Mutating an antibody Fv against a bacterial DUF5655 domain-containing protein

Target sequence: MIPASERAFFIGHESALPIYERLREAVCALDEGIEVRVGRSQLSFYGRHMFAAVSFLKARKAADRPPVYLTLTVGLPFRLDTPRVDVATEPYPGRWTHHLTLSLEADVDEELMAWVAEAYDFSEAKR

Starting Fv: VH: QVQLQESGPGLVAPSQSLSITCTVSGFKLSKAFVNWVRQPPGKGLEWLGMIHVDGLILYNSALKSRLSISKDNSKSQVFLKMNSLHTDDTARYYCARGKGSTLAYWGQGTTLTVSS VL: DIVLTQSPASLSASVGETVTITCRASGNIKRGLAWYQQKQGKSPQLLVYYADKLRDGVPSRFSGSGSGTQYSLKINSLQPDDFGSYYCQHRLSLIWTFGGGTKLEIK

Modelled complex:
Amino acid sequence: MIPASERAFFIGHESALPIYERLREAVCALDEGIEVRVGRSQLSFYGRHMFAAVSFLKARKAADRPPVYLTLTVGLPFRLDTPRVDVATEPYPGRWTHHLTLSLEADVDEELMAWVAEAYDFSEAKR
Amino acid sequence: QVQLQESGPGLVAPSQSLSITCTVSGFKLSKAFVNWVRQPPGKGLEWLGMIHVDGLILYNSALKSRLSISKDNSKSQVFLKMNSLHTDDTARYYCARGKGSTLAYWGQGTTLTVSS
Amino acid sequence: DIVLTQSPASLSASVGETVTITCRASGNIKRGLAWYQQKQGKSPQLLVYYADKLRDGVPSRFSGSGSGTQYSLKINSLQPDDFGSYYCQHRLSLIWTFGGGTKLEIK
Repeated sequence: MIPASERAFFIGHESALPIYERLREAVCALDEGIEVRVGRSQLSFYGRHMFAAVSFLKARKAADRPPVYLTLTVGLPFRLDTPRVDVATEPYPGRWTHHLTLSLEADVDEELMAWVAEAYDFSEAKR
Repeated sequence: QVQLQESGPGLVAPSQSLSITCTVSGFKLSKAFVNWVRQPPGKGLEWLGMIHVDGLILYNSALKSRLSISKDNSKSQVFLKMNSLHTDDTARYYCARGKGSTLAYWGQGTTLTVSS
Repeated sequence: DIVLTQSPASLSASVGETVTITCRASGNIKRGLAWYQQKQGKSPQLLVYYADKLRDGVPSRFSGSGSGTQYSLKINSLQPDDFGSYYCQHRLSLIWTFGGGTKLEIK
């Protein structure tokens, strides 16, 4: 069940809600203490720190962007080498921000969740 | 506190089937993922599979045709079934709760002996 | 697929010694490595995650290190309770992989 505050983020984007529901369930199962915080432009997943977020950021070029999508943002200490990443930036040395475009519930797969779990472990290892 | 406990038949004949139950407490099974791992006598750990939240189950590809993992959230139980047993399936079978990319909590395991 | 190769397969040491156990990955696992301790007749217990972070309650005489394909677990000033088997582990998208183990025996 998605809290009303999180569901409200999807007003005007209701078609993306099933993708989020699948992702939220999978991410929150990584640890009991994981919480979602609602921002103006993103929903953020927190352990001790933020390790992932979802938004409607237009990371993929318009020619390739599906009409229904959700952008997953994950922080890792390295750059992912995969065509699934639309944008990767290194705002600090050894800290890479990745944006991935999800368009189907099936895009929340074990490959994606292995990356999110790694982002969680990286985040929990920080001070 | 988080606890997992395996229970199974102990002794089973070759070609028969195994059914092991993992009973958990101290967390909600509907909000966690559980792995099955086995260890033959004197040997290392072998991952068998994982059951995550609804609709997400993985199996060790070498054993996939013989394995079935399921759960009952209301009973706080995870089930491992394995068909067509061989003597090589003799092992201690563990369930373990995951945390991120690790197995943070383990049951004590239950021994299966496959022998005629 | 990633294969984890532990060495040595077995090791004898005395109380008070310092030992190092290694785990080599067949490809770059980018510090995504955990270490487990299994005492005789007991279940495995998580010691180290993310290559070098100790789980709460693990004594500081244990330390993990490494990057890329090469990782180590170091145990300073061995205690009687440290003897047993040690396993490294990595999670891939489709499989959880363990190393073959290192048995640490009292000399």

The site lies mainly on two helical stretches of the target, Arg22 to Leu30 and Glu110 to Ala125, with neighboring loops. In the starting design, VH covers the first stretch and the acidic Asp31 and Glu32 beyond it, VL reaches Phe78, and both chains meet the second stretch. Binder residues are marked VH or VL and numbered sequentially along each chain; unmarked residues belong to the target. All structures are computed, and each effect on binding reflects a prediction model's judgment of the interface, not a measurement.

What does VH A32H, in CDR-H1, do to the starting design?

Result: The mutant is a poorer predicted binder. VH Ala32 only grazes Ala29, whereas histidine hydrogen bonds to that residue's backbone and lies against Asp31 and Glu32. Salt bridges appear elsewhere, but VH Phe33 loses Leu30, VH Leu56 loses Glu110, and the VH Asp54 backbone lets go of Arg22. The larger side chain may disturb how its neighbors sit.

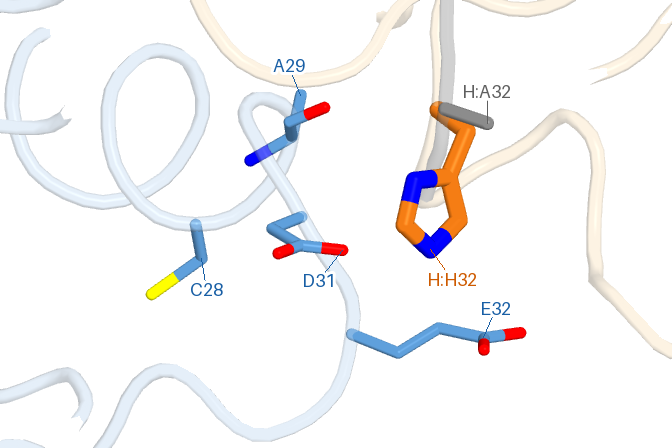
VH A32H beside Ala29, Asp31 and Glu32, with the old side chain gray, the new one orange and target residues blue. Dashes in these pictures mark polar contacts in a single prediction; the text goes by what most predictions agree on, which may be fewer bonds.

How does the starting design respond to VH G100H, in CDR-H3?

Result: This makes a far poorer predicted binder. VH Gly100 forms a backbone-to-backbone hydrogen bond with Leu30, and the mutant cannot be placed reliably on the target. Such a close approach probably leaves little room for a side chain.

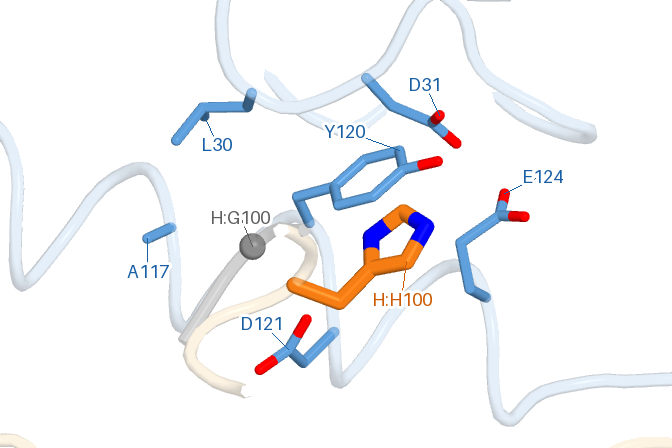
VH G100H laid onto the earlier pose, near Leu30, Tyr120 and Asp121.

What if VH V53L and S101T are combined with VL R91S and S93G?

Result: Together they give a much poorer predicted binder, with no dependable pose. Originally, VH Val53 rests against Glu25 and Ala26, VH Ser101 hydrogen bonds to Asp121, VL Arg91 pairs with Glu110 and touches Ala114, and VL Ser93 meets Glu111. Serine cannot replace the arginine's salt bridge, but this mutant isolates no single cause.

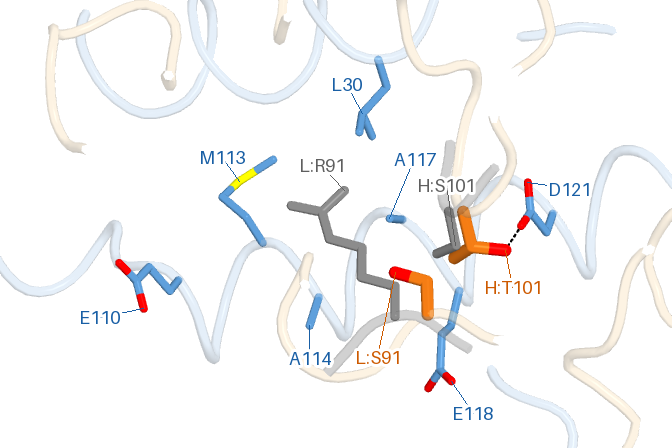
VH S101T and VL R91S, with target residues including Glu110, Ala114 and Asp121.

What is the effect of VH D54A alone, in CDR-H2?

Result: The starting design becomes a far poorer predicted binder. The backbone hydrogen bond to Arg22 survives, so the contacts do not explain the drop. Losing a negative charge near the arginine may matter in this version of the loop.

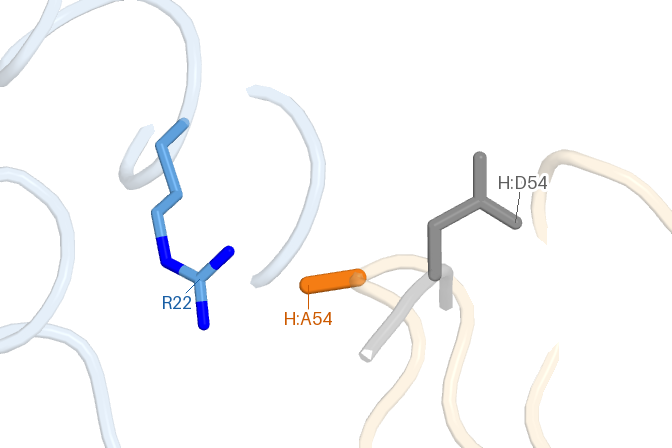
VH D54A beside Arg22, with the old binder laid onto the new pose.

How do VH A32H and L56I fare alongside VL K53I and S93G?

Result: The combination is a much poorer predicted binder and has no trustworthy pose. In the starting design, VH Leu56 touches Glu110, and VL Lys53 lies against Ala125 and hydrogen bonds to its backbone. Isoleucine has no side-chain donor for that bond. The mutant also repeats the unfavorable histidine near Ala29 and removes the serine beside Glu111, so the damage may be shared.

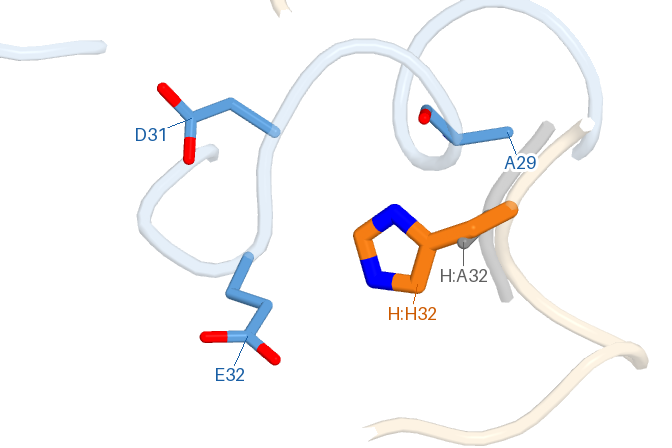
VH A32H beside Ala29, Asp31 and Glu32.

What happens with VH F33Q, V53L, L58I and R97S?

Result: Again the mutant is a far poorer predicted binder than the start, and its placement is uncertain. The mutations replace the aromatic ring against Leu30, reshape the side chains beside Glu25, Ala26 and Glu110, and remove the salt bridge from VH Arg97 to Glu32. Any of these changes could contribute.

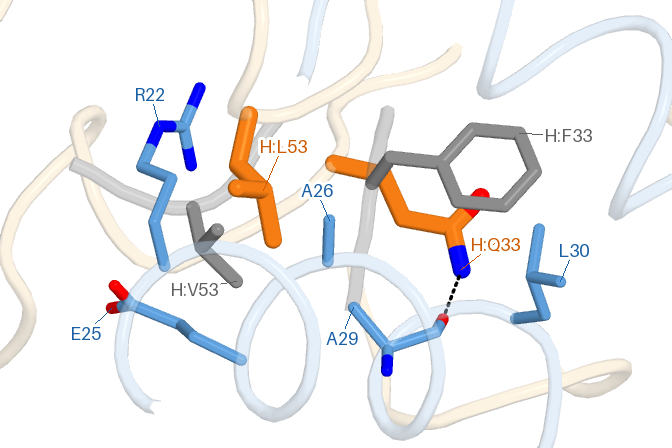
VH V53L and F33Q near Glu25, Ala26, Ala29 and Leu30.

What comes of VH H52L, D54A and L56I together with VL G32Y?

Result: This mutant is a better predicted binder and becomes the best design so far, carrying all four mutations forward. VH His52 touches only Ala26, while leucine also reaches Ala29 and Met113, a nonpolar patch that suits it. VH Ile56 extends the Glu110 contact to Val108 and Asp109, and VH Ala54 keeps the backbone bond to Arg22. In CDR-L1, where glycine makes no lasting contact, VL Tyr32 lies against Pro77, Glu118 and Asp121 and hydrogen bonds to the Glu118 backbone.

VH Phe33 also gains a backbone bond to Ala29, while VL Arg91 loses its salt bridge and VL Ser93 leaves Glu111. Broader coverage plausibly outweighs these losses, though no single mutation can take the credit. VH D54A, harmful alone, is tolerated in this company.

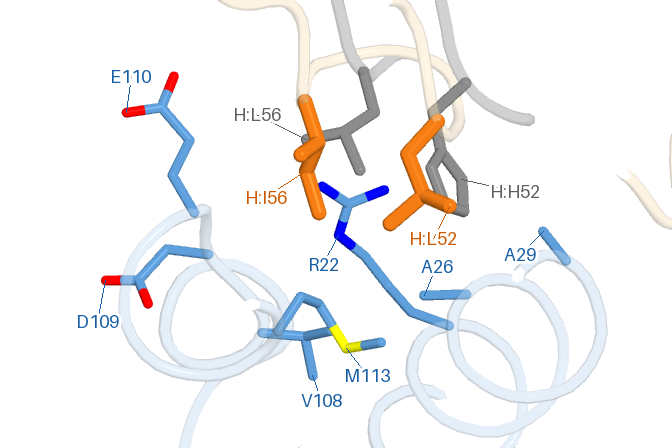
VH L56I and H52L among Ala26, Ala29, Val108, Asp109, Glu110 and Met113.

How does the best design so far respond to VL R91S, in CDR-L3?

Result: It becomes a far poorer predicted binder, without a reliable pose. VL Arg91 now only brushes Ala114, Ala117 and Glu118, which hardly accounts for so large an effect. Its length or positive charge may still matter beside this acidic helix.

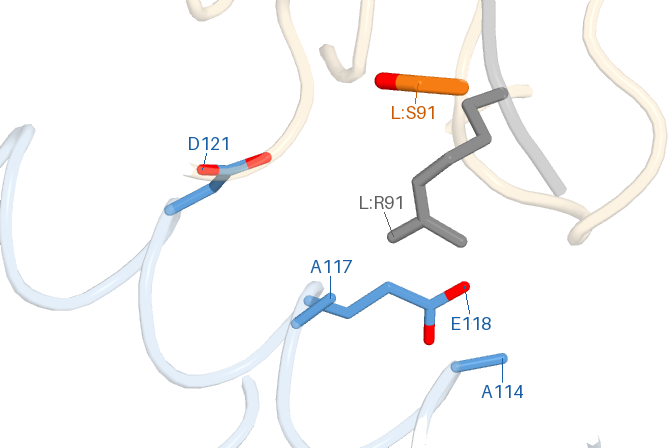
VL R91S laid onto the earlier pose, near Ala114, Ala117, Glu118 and Asp121.

What about VH S101N with VL K30P, K53R and L92G?

Result: These yield a much poorer predicted binder than the best design so far, and no convincing pose emerges. Beforehand, VH Ser101 bonds to Asp121, VL Lys30 touches Phe78, VL Lys53 bonds to the Ala125 backbone, and VL Leu92 grazes Glu118. Proline restricts a backbone and glycine loosens it, so the VL loops may change shape, but the effects cannot be separated.

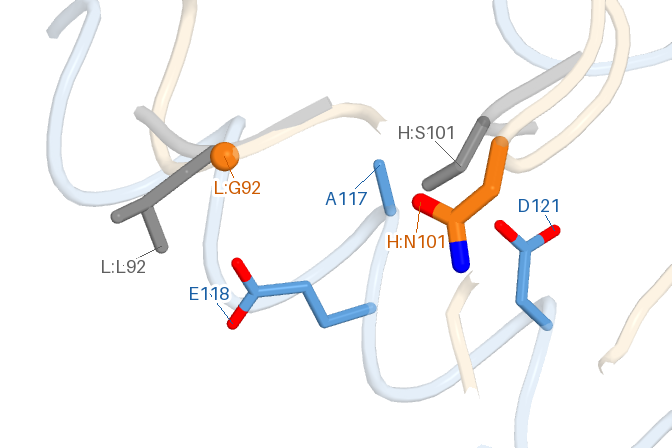
VH S101N and VL L92G laid onto the earlier pose, near Ala117, Glu118 and Asp121.

What does VH S101T do on its own?

Result: The mutant is a better predicted binder and takes over as the best design so far. Threonine keeps serine's backbone and side-chain hydrogen bonds to Asp121 and adds close contact with Ala117, Glu118 and Asp121. Its extra methyl group probably fills space against the helix while the hydroxyl stays in use. VL Tyr32 gives up Asp121, but VL Tyr49 now touches Glu124 and bonds to its backbone. The earlier group containing VH S101T evidently says little about the mutation alone.

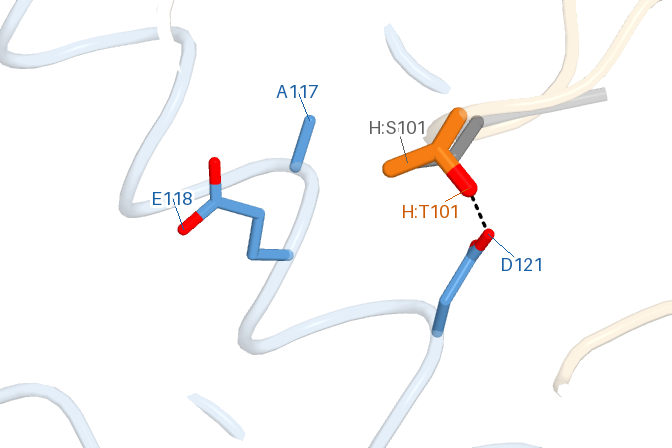
VH S101T beside Ala117, Glu118 and Asp121.

What follows from placing leucines through VH A32L and G100L and VL Y32L and R91L?

Result: The outcome is a far poorer predicted binder. VH Leu100 reaches Ala117, Tyr120 and Asp121, but the backbone bond to Leu30 is gone, and VH Thr101 loses its Ala117 and Glu118 contacts and its backbone bond to Asp121. VL Leu32 trades Pro77, Phe78 and Glu118 for Asp121. VL Leu91 leaves Ala114, and VH Leu32 makes only glancing contact. The added nonpolar surface apparently cannot make up for the lost hydrogen bonds and altered fit.

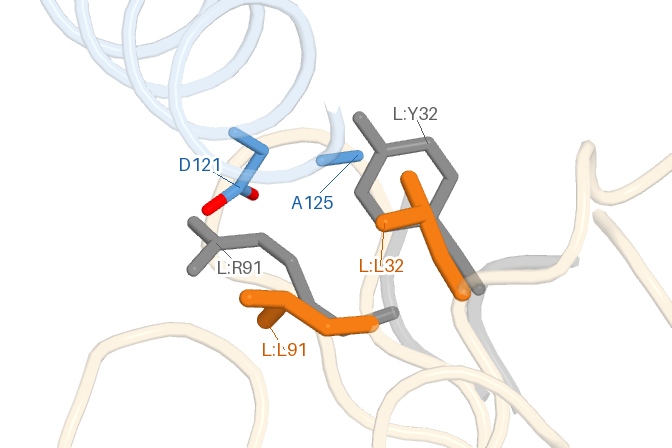
VL Y32L and R91L with Asp121 and Ala125, the old binder laid onto the new pose.

How does VH L58S, in CDR-H2, compare with the best design so far?

Result: It is a poorer predicted binder. Leucine rests against Glu110, which the shorter serine scarcely reaches. VL Arg91 gains a salt bridge to Glu118 and a bond to the Ala114 backbone, but VH Leu52 loses Ala26 and VL Leu92 loses Phe78 and Glu118. The leucine's bulk may help seat the wider interface.

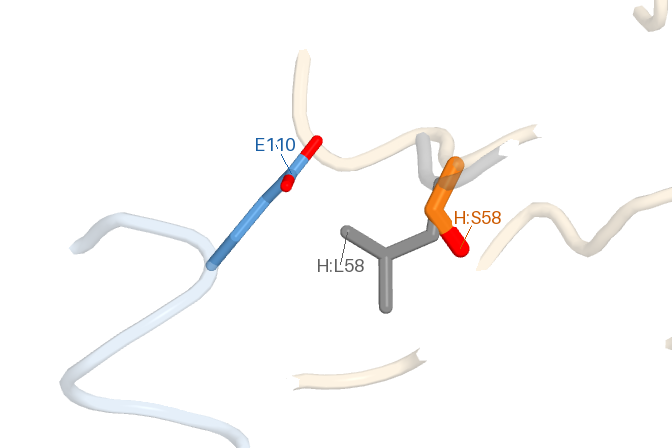
VH L58S beside Glu110.

What does VH A32H do when applied to the best design so far?

Result: Here it gives a far poorer predicted binder. Histidine exchanges alanine's light touch on Ala29 for contact with Glu32, and VL Arg91 loses Ala114. These modest shifts do not explain the size of the drop, though every larger residue tried here fits the idea of limited room.

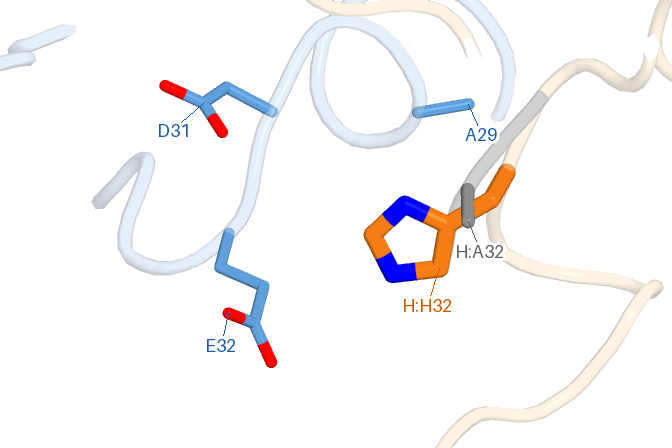
VH A32H near Ala29, Asp31 and Glu32.

What happens when VH A54I and G100P join VL Y32F and Y49R?

Result: The mutant is a much poorer predicted binder. VH Ile54 touches Arg22, Glu25 and Ala26 but loses the backbone bond to Arg22. VH Pro100 lies against Leu30, Ala117 and Tyr120, yet forfeits the Leu30 bond; proline has no backbone NH to donate. VL Phe32, lacking the hydroxyl, loses the Glu118 bond and also Phe78. At the framework position, VL Arg49 keeps the Glu124 bond but not the ring's contact with Glu124 and Ala125. VH Leu52 also leaves Ala26 and Ala29. The losses probably add up.

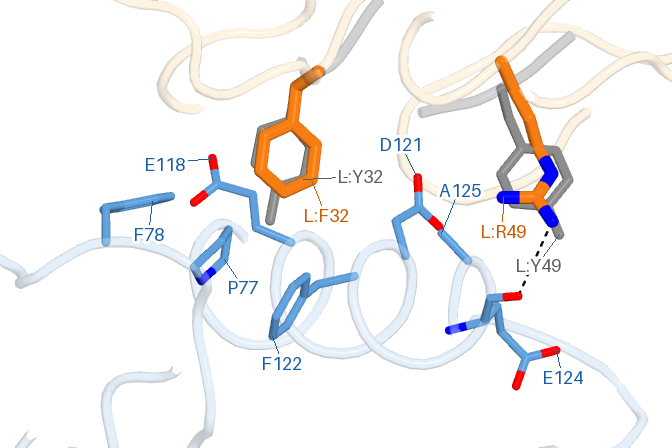
VL Y32F and Y49R near Pro77, Phe78, Glu118, Glu124 and Ala125.

The best design overall carries VH H52L, D54A, L56I and S101T with VL G32Y. It is a far better predicted binder than the start, with a confidently modelled interface.

Final Fv: VH: QVQLQESGPGLVAPSQSLSITCTVSGFKLSKAFVNWVRQPPGKGLEWLGMILVAGIILYNSALKSRLSISKDNSKSQVFLKMNSLHTDDTARYYCARGKGTTLAYWGQGTTLTVSS VL: DIVLTQSPASLSASVGETVTITCRASGNIKRYLAWYQQKQGKSPQLLVYYADKLRDGVPSRFSGSGSGTQYSLKINSLQPDDFGSYYCQHRLSLIWTFGGGTKLEIK

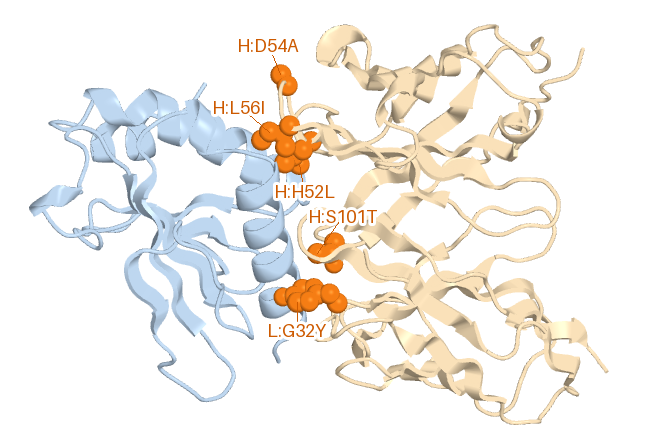
The whole final complex, with the target pale blue, the binder pale orange and side chains that differ from the start as orange spheres.

For this target, the predictions favor nonpolar side chains in CDR-H2: VH Leu52 against Ala26, Ala29 and Met113, with VH Ile56 and Leu58 beside Glu110. They favor VH Gly100 for the backbone approach to Leu30, VH Thr101 for bonding to Asp121, and VL Tyr32 for its ring near Pro77 and its bond to Glu118. The support for VH Leu52, VH Ile56 and VL Tyr32 comes only from grouped mutations. VH Phe33 at Leu30, VH Arg97 at Glu32, and VL Tyr49, Tyr50 and Lys53 around Ala125 round out the modelled interface.

The predictions disfavor enlarging VH Ala32 or Gly100, shortening VH Leu58 or VL Arg91, and making VH D54A without its accompanying mutations. Overall, they favor added contact that preserves the hydrogen bonds to Arg22, Leu30 and Asp121.